# Design review: a minibinder against a bacterial DUF4326 domain-containing protein

Target sequence: MTPVRVQLSRKAGWRMPDNTVKVDRTTRFGNPHDWRGWLDDARAHPFELPTAAHQVRWAQEQAAEAFAADARDGKLPDLSSLRGKNLACWCPRHQFCHADVLLKYANAPTECLASQPVPEHGGEG

Starting binder: SLEEILEELEREREEIVRFIRELARKLGMTERELRDMLEKFREAYLRMRRYILEAAAEGESLEEIRETLREWAAPERARVTHEFGSPARQR

Here is the predicted structure of the unmutated complex.
């Protein structure tokens, strides 16, 4: 079963799906980059980002990109506990989010491992 | 209809890809820089497409989905403009 991103909800009756872990800012897997630090940059481009909603979304995606850079630099904590689990955060599903980065790196195949299983190991089947 | 929403998304995708290529040409960006931007945009497009399909399957109104789609393109264009024009931020 391929792990997916889940959007948290406060609606009555909503429940977290099975096999799902929160990775929002209340957990150690939260994005340490505060998106508010990009708001001055967003406001400097009012023709491209004319509304506050556009500015906030853009700033939040910049913070997610900074998190992606941390992942590429090997700066994330150990993600082994997230492998194979759905990851829940508050971000809208259409928005790039640090949870997308966590999904990629927690479930990476051989590129994040030192070696692949040897053929003799798999050949016993 | 859901099909009309997906057709609108495809039209937006084509327009943004043209915008990316035109901006890259005007700014003289390298092939690598253009490829990286197109790949990031492809990921954004697939994420939006998946949202549309999932929200529709979950019974969200098509009006709400269409509203989200109509607000989708401007931040994507701004990200492209910012990343291509952003050497000034790095000086």
């Amino acid at each position: 079963m391929t792990p997916v991103r889940v959007q948290l909800s406060r609606k009555a009756g909503w429940r977290m799906p099975d096999n799902t872990v929160k990775v929002d800012r209340t957990t150690r897997f939260g994005n340490p980059h505060d998106w508010r630090g990009w708001l001055d940059d967003a406001r400097a481009h009012p023709f491209e980002l004319p509304t506050a909603a556009h500015q906030v979304r853009w700033a939040q995606e910049q913070a997610a990109e900074a998190f992606a850079a941390d992942a590429r630099d090997g700066k994330l904590p150990d993600l082994s506990s997230l492998r194979g689990k759905n990851l829940a955060c508050w971000c809208p599903r259409h928005q790039f989010c640090h949870a997308d980065v966590l999904l990629k790196y927690a479930n990476a195949p051989t590129e994040c491992l030192a070696s692949q299983p040897v053929p003799e190991h798999g050949g016993e089947g | 209809s859901l099909e009309e929403i997906l057709e609108e998304l495809e039209r937006e995708r084509e327009e943004i890809v043209r915008f990316i290529r035109e901006l890259a040409r005007k700014l003289g960006m390298t092939e690598r820089e253009l490829r990286d931007m197109l790949e990031k945009f492809r990921e954004a497009y697939l994420r939006m497409r998946r949202y549309i399909l999932e929200a529709a399957a979950e019974g969200e109104s098509l009006e709400e989905i269409r509203e989200t789609l109509r607000e989708w393109a401007a931040p994507e264009r701004a990200r492209v403009t910012h990343e291509f024009g952003s050497p000034a931020r790095q000086r």

The site has two main parts. A target loop carrying Arg93, His94, Gln95 and Phe96, with Asp100 nearby, mostly faces the binder's helix 2. A helical stretch of the target carrying His54, Arg57, Trp58 and Glu61 faces the binder's helix 3, as does the target loop around Glu48.

All structures and binding effects described here are predicted by computation, and none is measured in a laboratory. Each mutant is made from the best design so far and compared with it, and every mutation is in the binder.

## Helix 3 and the loop before it

E60Q+W72Q makes predicted binding much weaker. In the starting binder, Glu60 in the loop forms a salt bridge with target Arg93, and Trp72 in helix 3 makes a backbone hydrogen bond to target Arg57. Glutamine removes a charge at one position and a large ring at the other. The mutant cannot be placed reliably on the target, and neither mutation can be singled out as the cause.

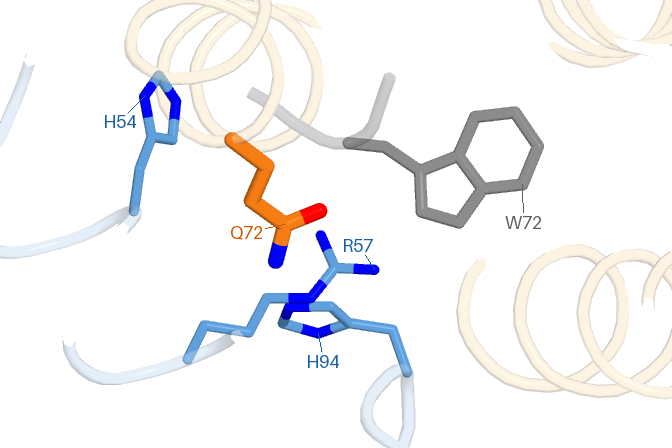
W72Q laid onto the earlier pose near target His54, Arg57 and His94, with the old side chain gray, the new one orange and target residues blue. In every panel, a dashed line is a polar contact in that particular model; the text follows the consensus of the predictions, so the two can differ.

With P87L, predicted binding is much stronger, and the mutation is carried forward. Neither residue makes a lasting target contact from this position late in helix 3. Elsewhere, binder Glu54, Ala78 and Arg79 gain packing against target Val4, His54 and Trp58, respectively. Binder Glu71 loses its hydrogen bond to target His54, while binder Ala74 and Ala78 ease away from target His54 and Leu49. Proline disrupts helical hydrogen bonding, so leucine may act indirectly by making the helix more regular.

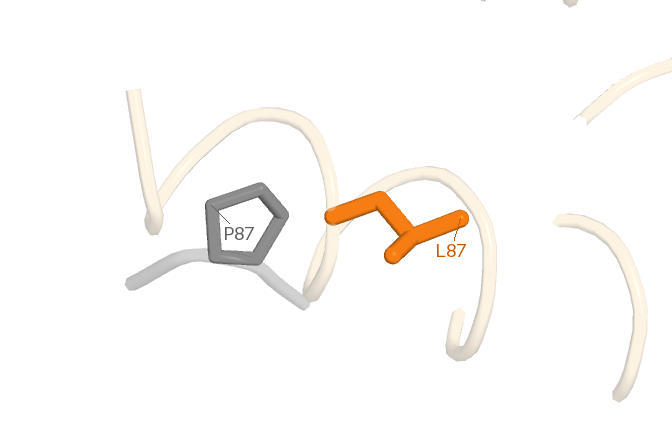
P87L, with the old binder laid onto the new pose and no target residue close enough to draw.

## Helix 2 and the target's Arg93 loop

R47K is expected to hurt binding greatly. Arg47, in binder helix 2, lies against target His94, Gln95 and Phe96 and forms a salt bridge with Asp100. Lysine keeps these contacts and also meets target Arg93, but its positive charge sits near target Arg5. The binder shifts and loses the packing gained with P87L. Charge alone seems insufficient here, perhaps because arginine's broad, flat end fits the loop better.

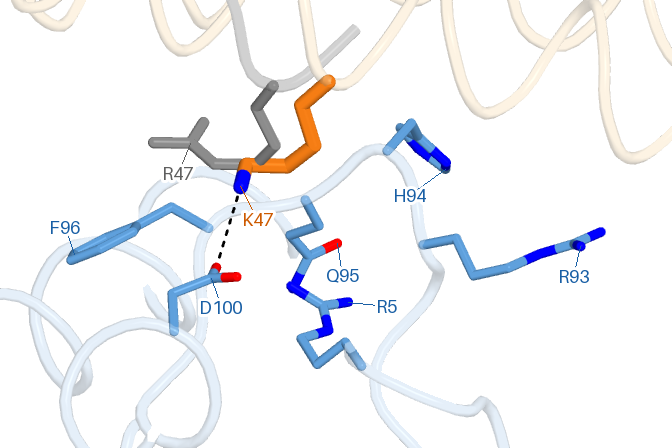
R47K among target Arg5, Arg93, His94, Gln95, Phe96 and Asp100.

M48K+E58D also gives much weaker predicted binding. Binder Met48 rests against target His94, which lysine only grazes. Further along helix 2, the shorter Asp58 keeps the salt bridge to target Arg93. The pose moves, bringing binder Arg47 near the like charge of target Arg5. Losing methionine's nonpolar packing is a plausible cause, though this mutant cannot separate the two mutations.

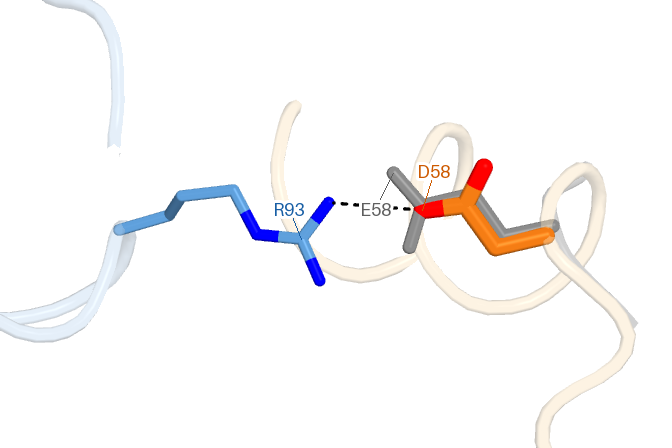
E58D beside target Arg93, with the old binder laid onto the new pose.

For R47F+E54M, predicted binding is much weaker, and no dependable bound structure emerges. Phenylalanine offers a flat surface but cannot reproduce binder Arg47's salt bridge to target Asp100. Methionine removes the charge of binder Glu54, which lies against target Val4. Either change in helix 2 could contribute.

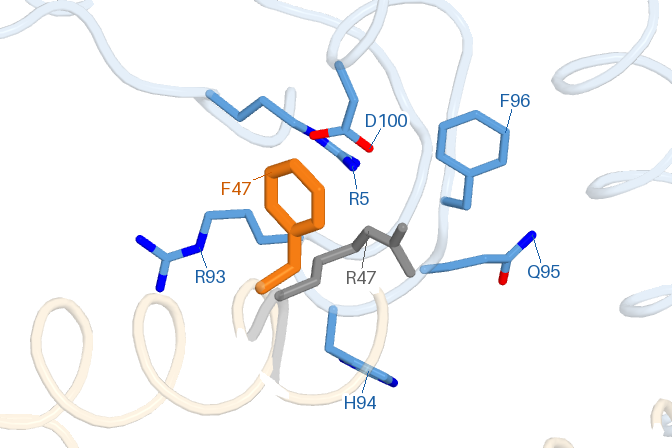
R47F laid onto the earlier pose near target Arg5, Asp100 and the loop from Arg93 to Phe96.

E58K is expected to hurt. It replaces the salt bridge to target Arg93 with two neighboring positive charges. The binder moves, regaining hydrogen bonds through its Glu71 but losing the packing that came with P87L. Repulsion from target Arg93 is the likely explanation, and the best design so far still carries only P87L.

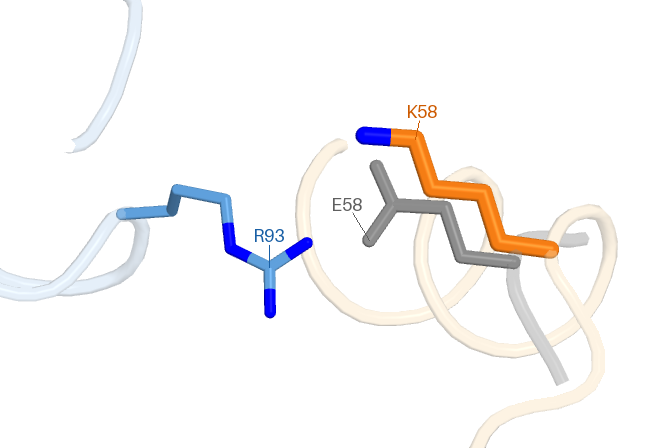
E58K beside target Arg93, with the old binder superimposed on the new pose.

## Beside the target's His54

M29Q+A74D makes predicted binding stronger, and both mutations are kept. Binder position 29, in a loop, has no persistent target contact before or after. In helix 3, Ala74 only brushes target His54, whereas aspartate forms a hydrogen bond with it, and binder Pro75 stops packing against that histidine. The new polar contact may explain the gain, but neither mutation is tested alone.

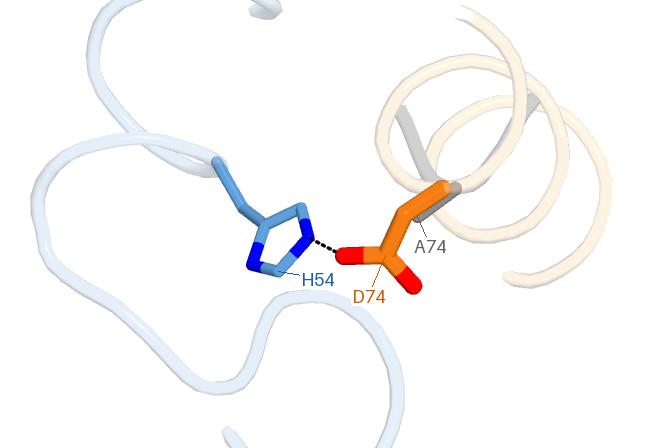
A74D next to target His54.

## Around the target's Arg93 and Asp100

R47E leaves predicted binding much weaker, with no trustworthy placement of the binder. Glutamate puts a negative charge where arginine pairs with target Asp100, and offers less surface to target His94, Gln95 and Phe96. Both repulsion and lost packing may be involved.

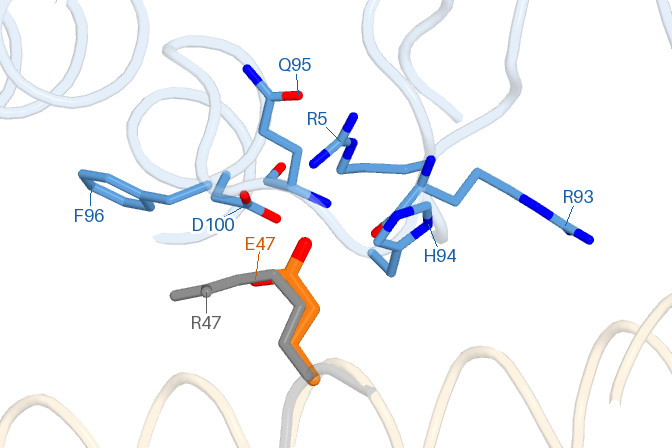
R47E laid onto the earlier pose near target Arg5, Asp100 and the loop from Arg93 to Phe96.

E58D alone leaves predicted binding about the same and is not adopted. Either acid forms the salt bridge to target Arg93, so charge appears to matter more than length. This points toward M48K as the harmful part of the earlier pair, although the starting backgrounds differ.

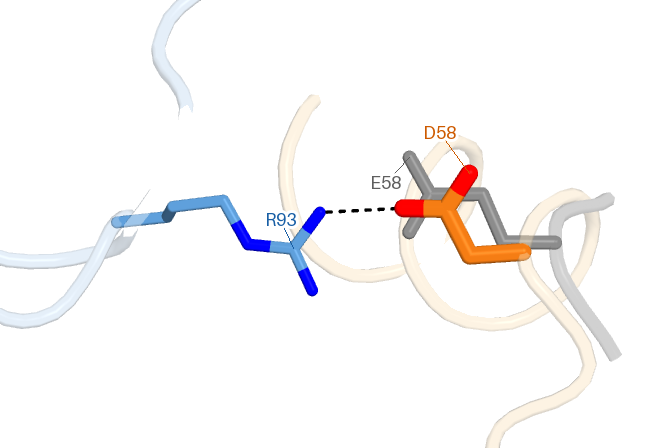
E58D facing target Arg93.

E60Y is expected to make little difference and is also set aside. The binder loop loses its salt bridge to target Arg93, which tyrosine scarcely reaches, but binder Glu54 forms one instead. The acids around this arginine seem able to share some of the work.

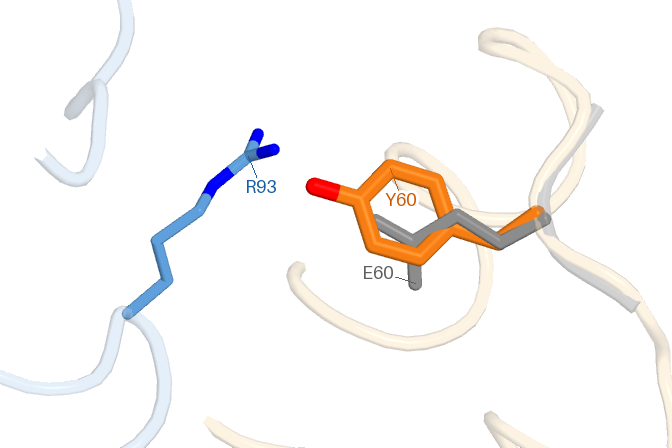
E60Y near target Arg93.

Predicted binding becomes much weaker with R50P. Binder Arg50 forms a salt bridge to target Asp100, despite lying near the positive charge of target Arg5. Proline removes that side chain and probably distorts helix 2 in the middle of its binding face. The mutant has no reliable pose from which to distinguish these effects.

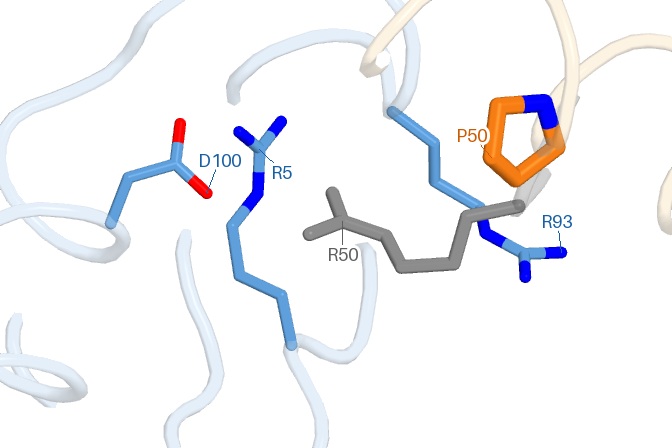
R50P with target Arg5, Arg93 and Asp100.

## Along the target's Trp58 helix

E83D is expected to hurt considerably. Glu83, in binder helix 3, hydrogen bonds to target Trp58 and Gln62. Aspartate, one carbon shorter, keeps only the Trp58 bond, though it avoids a close approach to the like charge of target Glu65. Binder Arg50 also loses its salt bridge to target Asp100, and binder His82 its hydrogen bond to target Glu48. Reach appears to matter here more than at position 58.

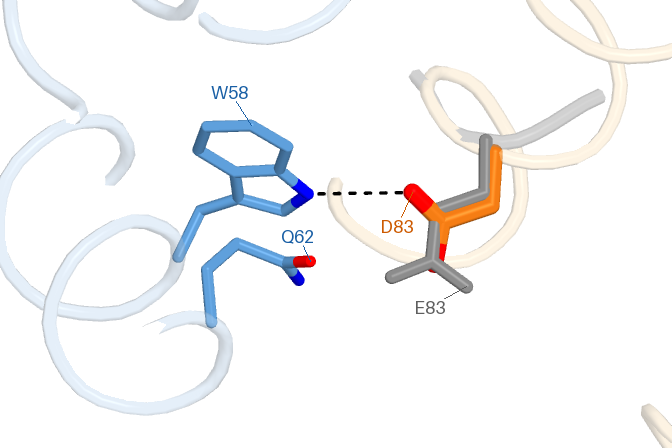
E83D beside target Trp58 and Gln62.

P75Y is expected to help, and it joins the best design so far. Proline at this point in helix 3 packs only against target Arg57. Tyrosine lies against target His54, Arg57, Trp58 and Glu61, and hydrogen bonds to Glu61 and the Trp58 backbone. A large ring with a polar tip seems well suited to this mixed aromatic and charged surface, and removing proline may also steady the helix.

The gain comes despite losses: binder Arg50, Asp74 and Arg79 give up their respective interactions with target Asp100, His54 and Trp58. Binder Arg47 also approaches target Arg5, while binder Glu54 gains a salt bridge to target Arg93.

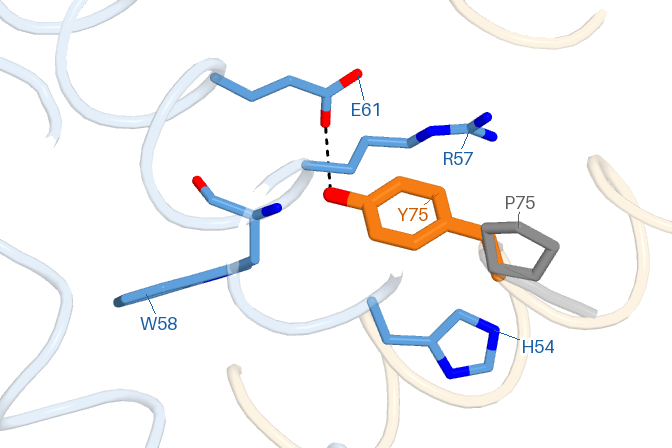
P75Y among target His54, Arg57, Trp58 and Glu61.

With K40R, predicted binding is essentially unchanged, so lysine stays. Both residues reach from helix 2 to form a salt bridge with target Glu65. Arginine adds packing against that glutamate, with no evident benefit.

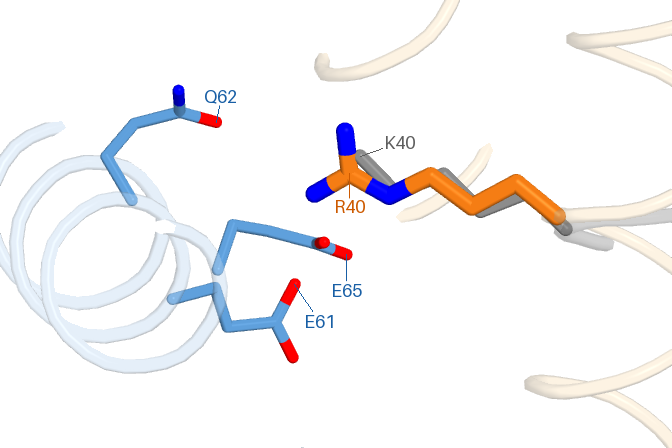
K40R near target Glu61, Gln62 and Glu65.

Y75H+R89D makes predicted binding much weaker. Histidine touches the same four target residues as tyrosine and hydrogen bonds to His54 and Glu61, but lacks the bond to the Trp58 backbone. Near the end of helix 3, binder Arg89 packs against and hydrogen bonds to target His45, and forms a salt bridge with target Glu48. Aspartate keeps none of these contacts. Reversing the charge beside an acid is a plausible cause, but the smaller ring at position 75 may contribute too.

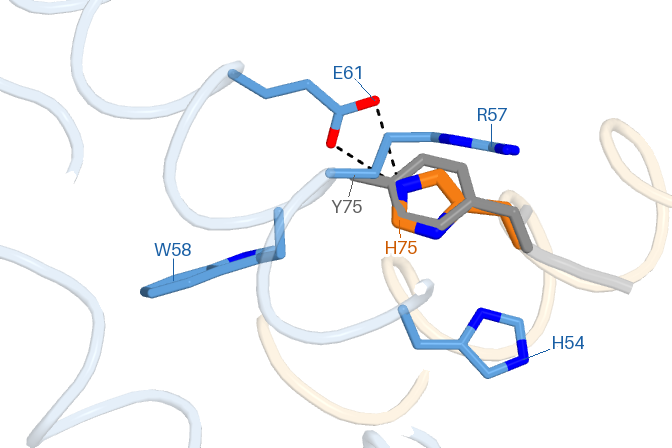
Y75H with target His54, Arg57, Trp58 and Glu61.

## The binding face of helix 2

R47S gives weaker predicted binding. The short serine makes no lasting target contact, giving up both the loop packing and the salt bridge to target Asp100. Neighboring binder Met48 also loses its packing against target His94. The contacts do not explain why this penalty is smaller than lysine's, which comes from a different background.

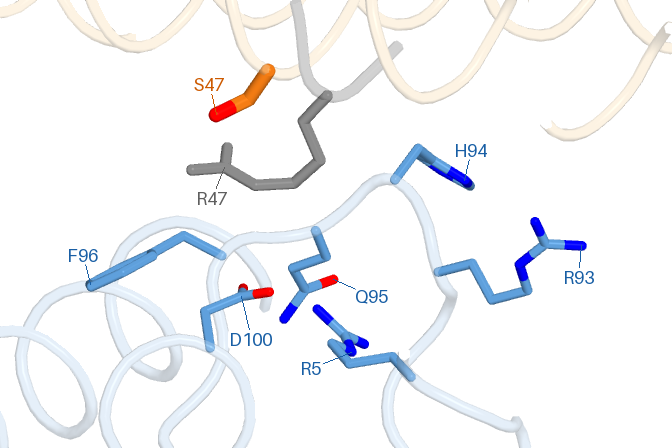
R47S near target Arg5, Arg93, His94, Gln95, Phe96 and Asp100.

A55Q is expected neither to help nor to hurt, and is not retained. Binder Ala55 only skims target Arg93, while glutamine reaches it with a hydrogen bond. That arginine already pairs with binder Glu54 and Glu58, so another polar partner may add little.

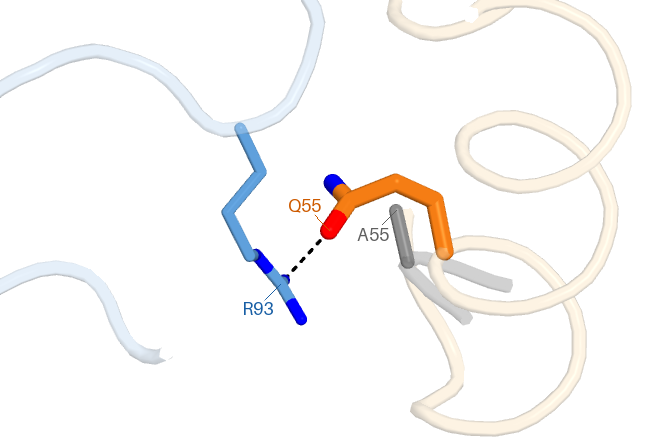
A55Q beside target Arg93.

## The whole interface

The best design overall carries M29Q+A74D+P75Y+P87L. Its predicted binding is much stronger than the starting binder's, and its interface is modelled with confidence.

Final binder: SLEEILEELEREREEIVRFIRELARKLGQTERELRDMLEKFREAYLRMRRYILEAAAEGESLEEIRETLREWADYERARVTHEFGSLARQR

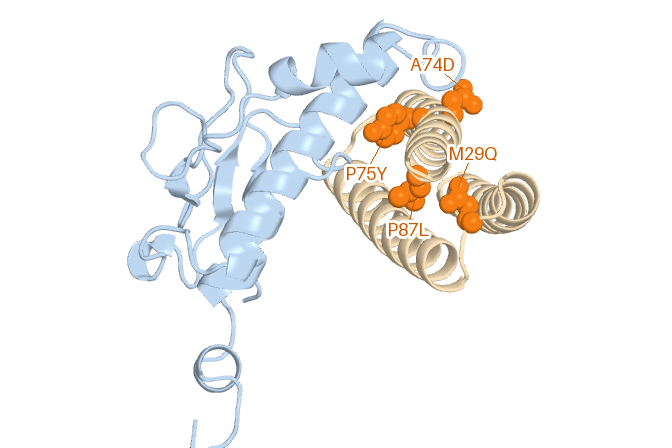
The final complex, with the target pale blue, the binder pale orange and side chains that differ from the start as orange spheres.

On binder helix 2, the predictions favor arginine at 47, combining packing on target His94, Gln95 and Phe96 with a salt bridge to Asp100. Binder Met48 and Tyr51 supply further packing around target His94. Position 58 suits either acid opposite target Arg93, and position 40 suits lysine or arginine opposite target Glu65. Positions 55 and 60 tolerate the changes tried.

On helix 3, they favor tyrosine at 75 against the target's Trp58 helix, glutamate at 83 to reach target Trp58 and Gln62, and leucine over proline at 87. Arginine at 89, facing target His45 and Glu48, also looks worth keeping, though the evidence comes from a double mutant.

The predictions argue against replacing binder Arg47, even with lysine, putting a positive charge at 58 or probably 48, shortening Glu83, and placing proline within either contacting helix.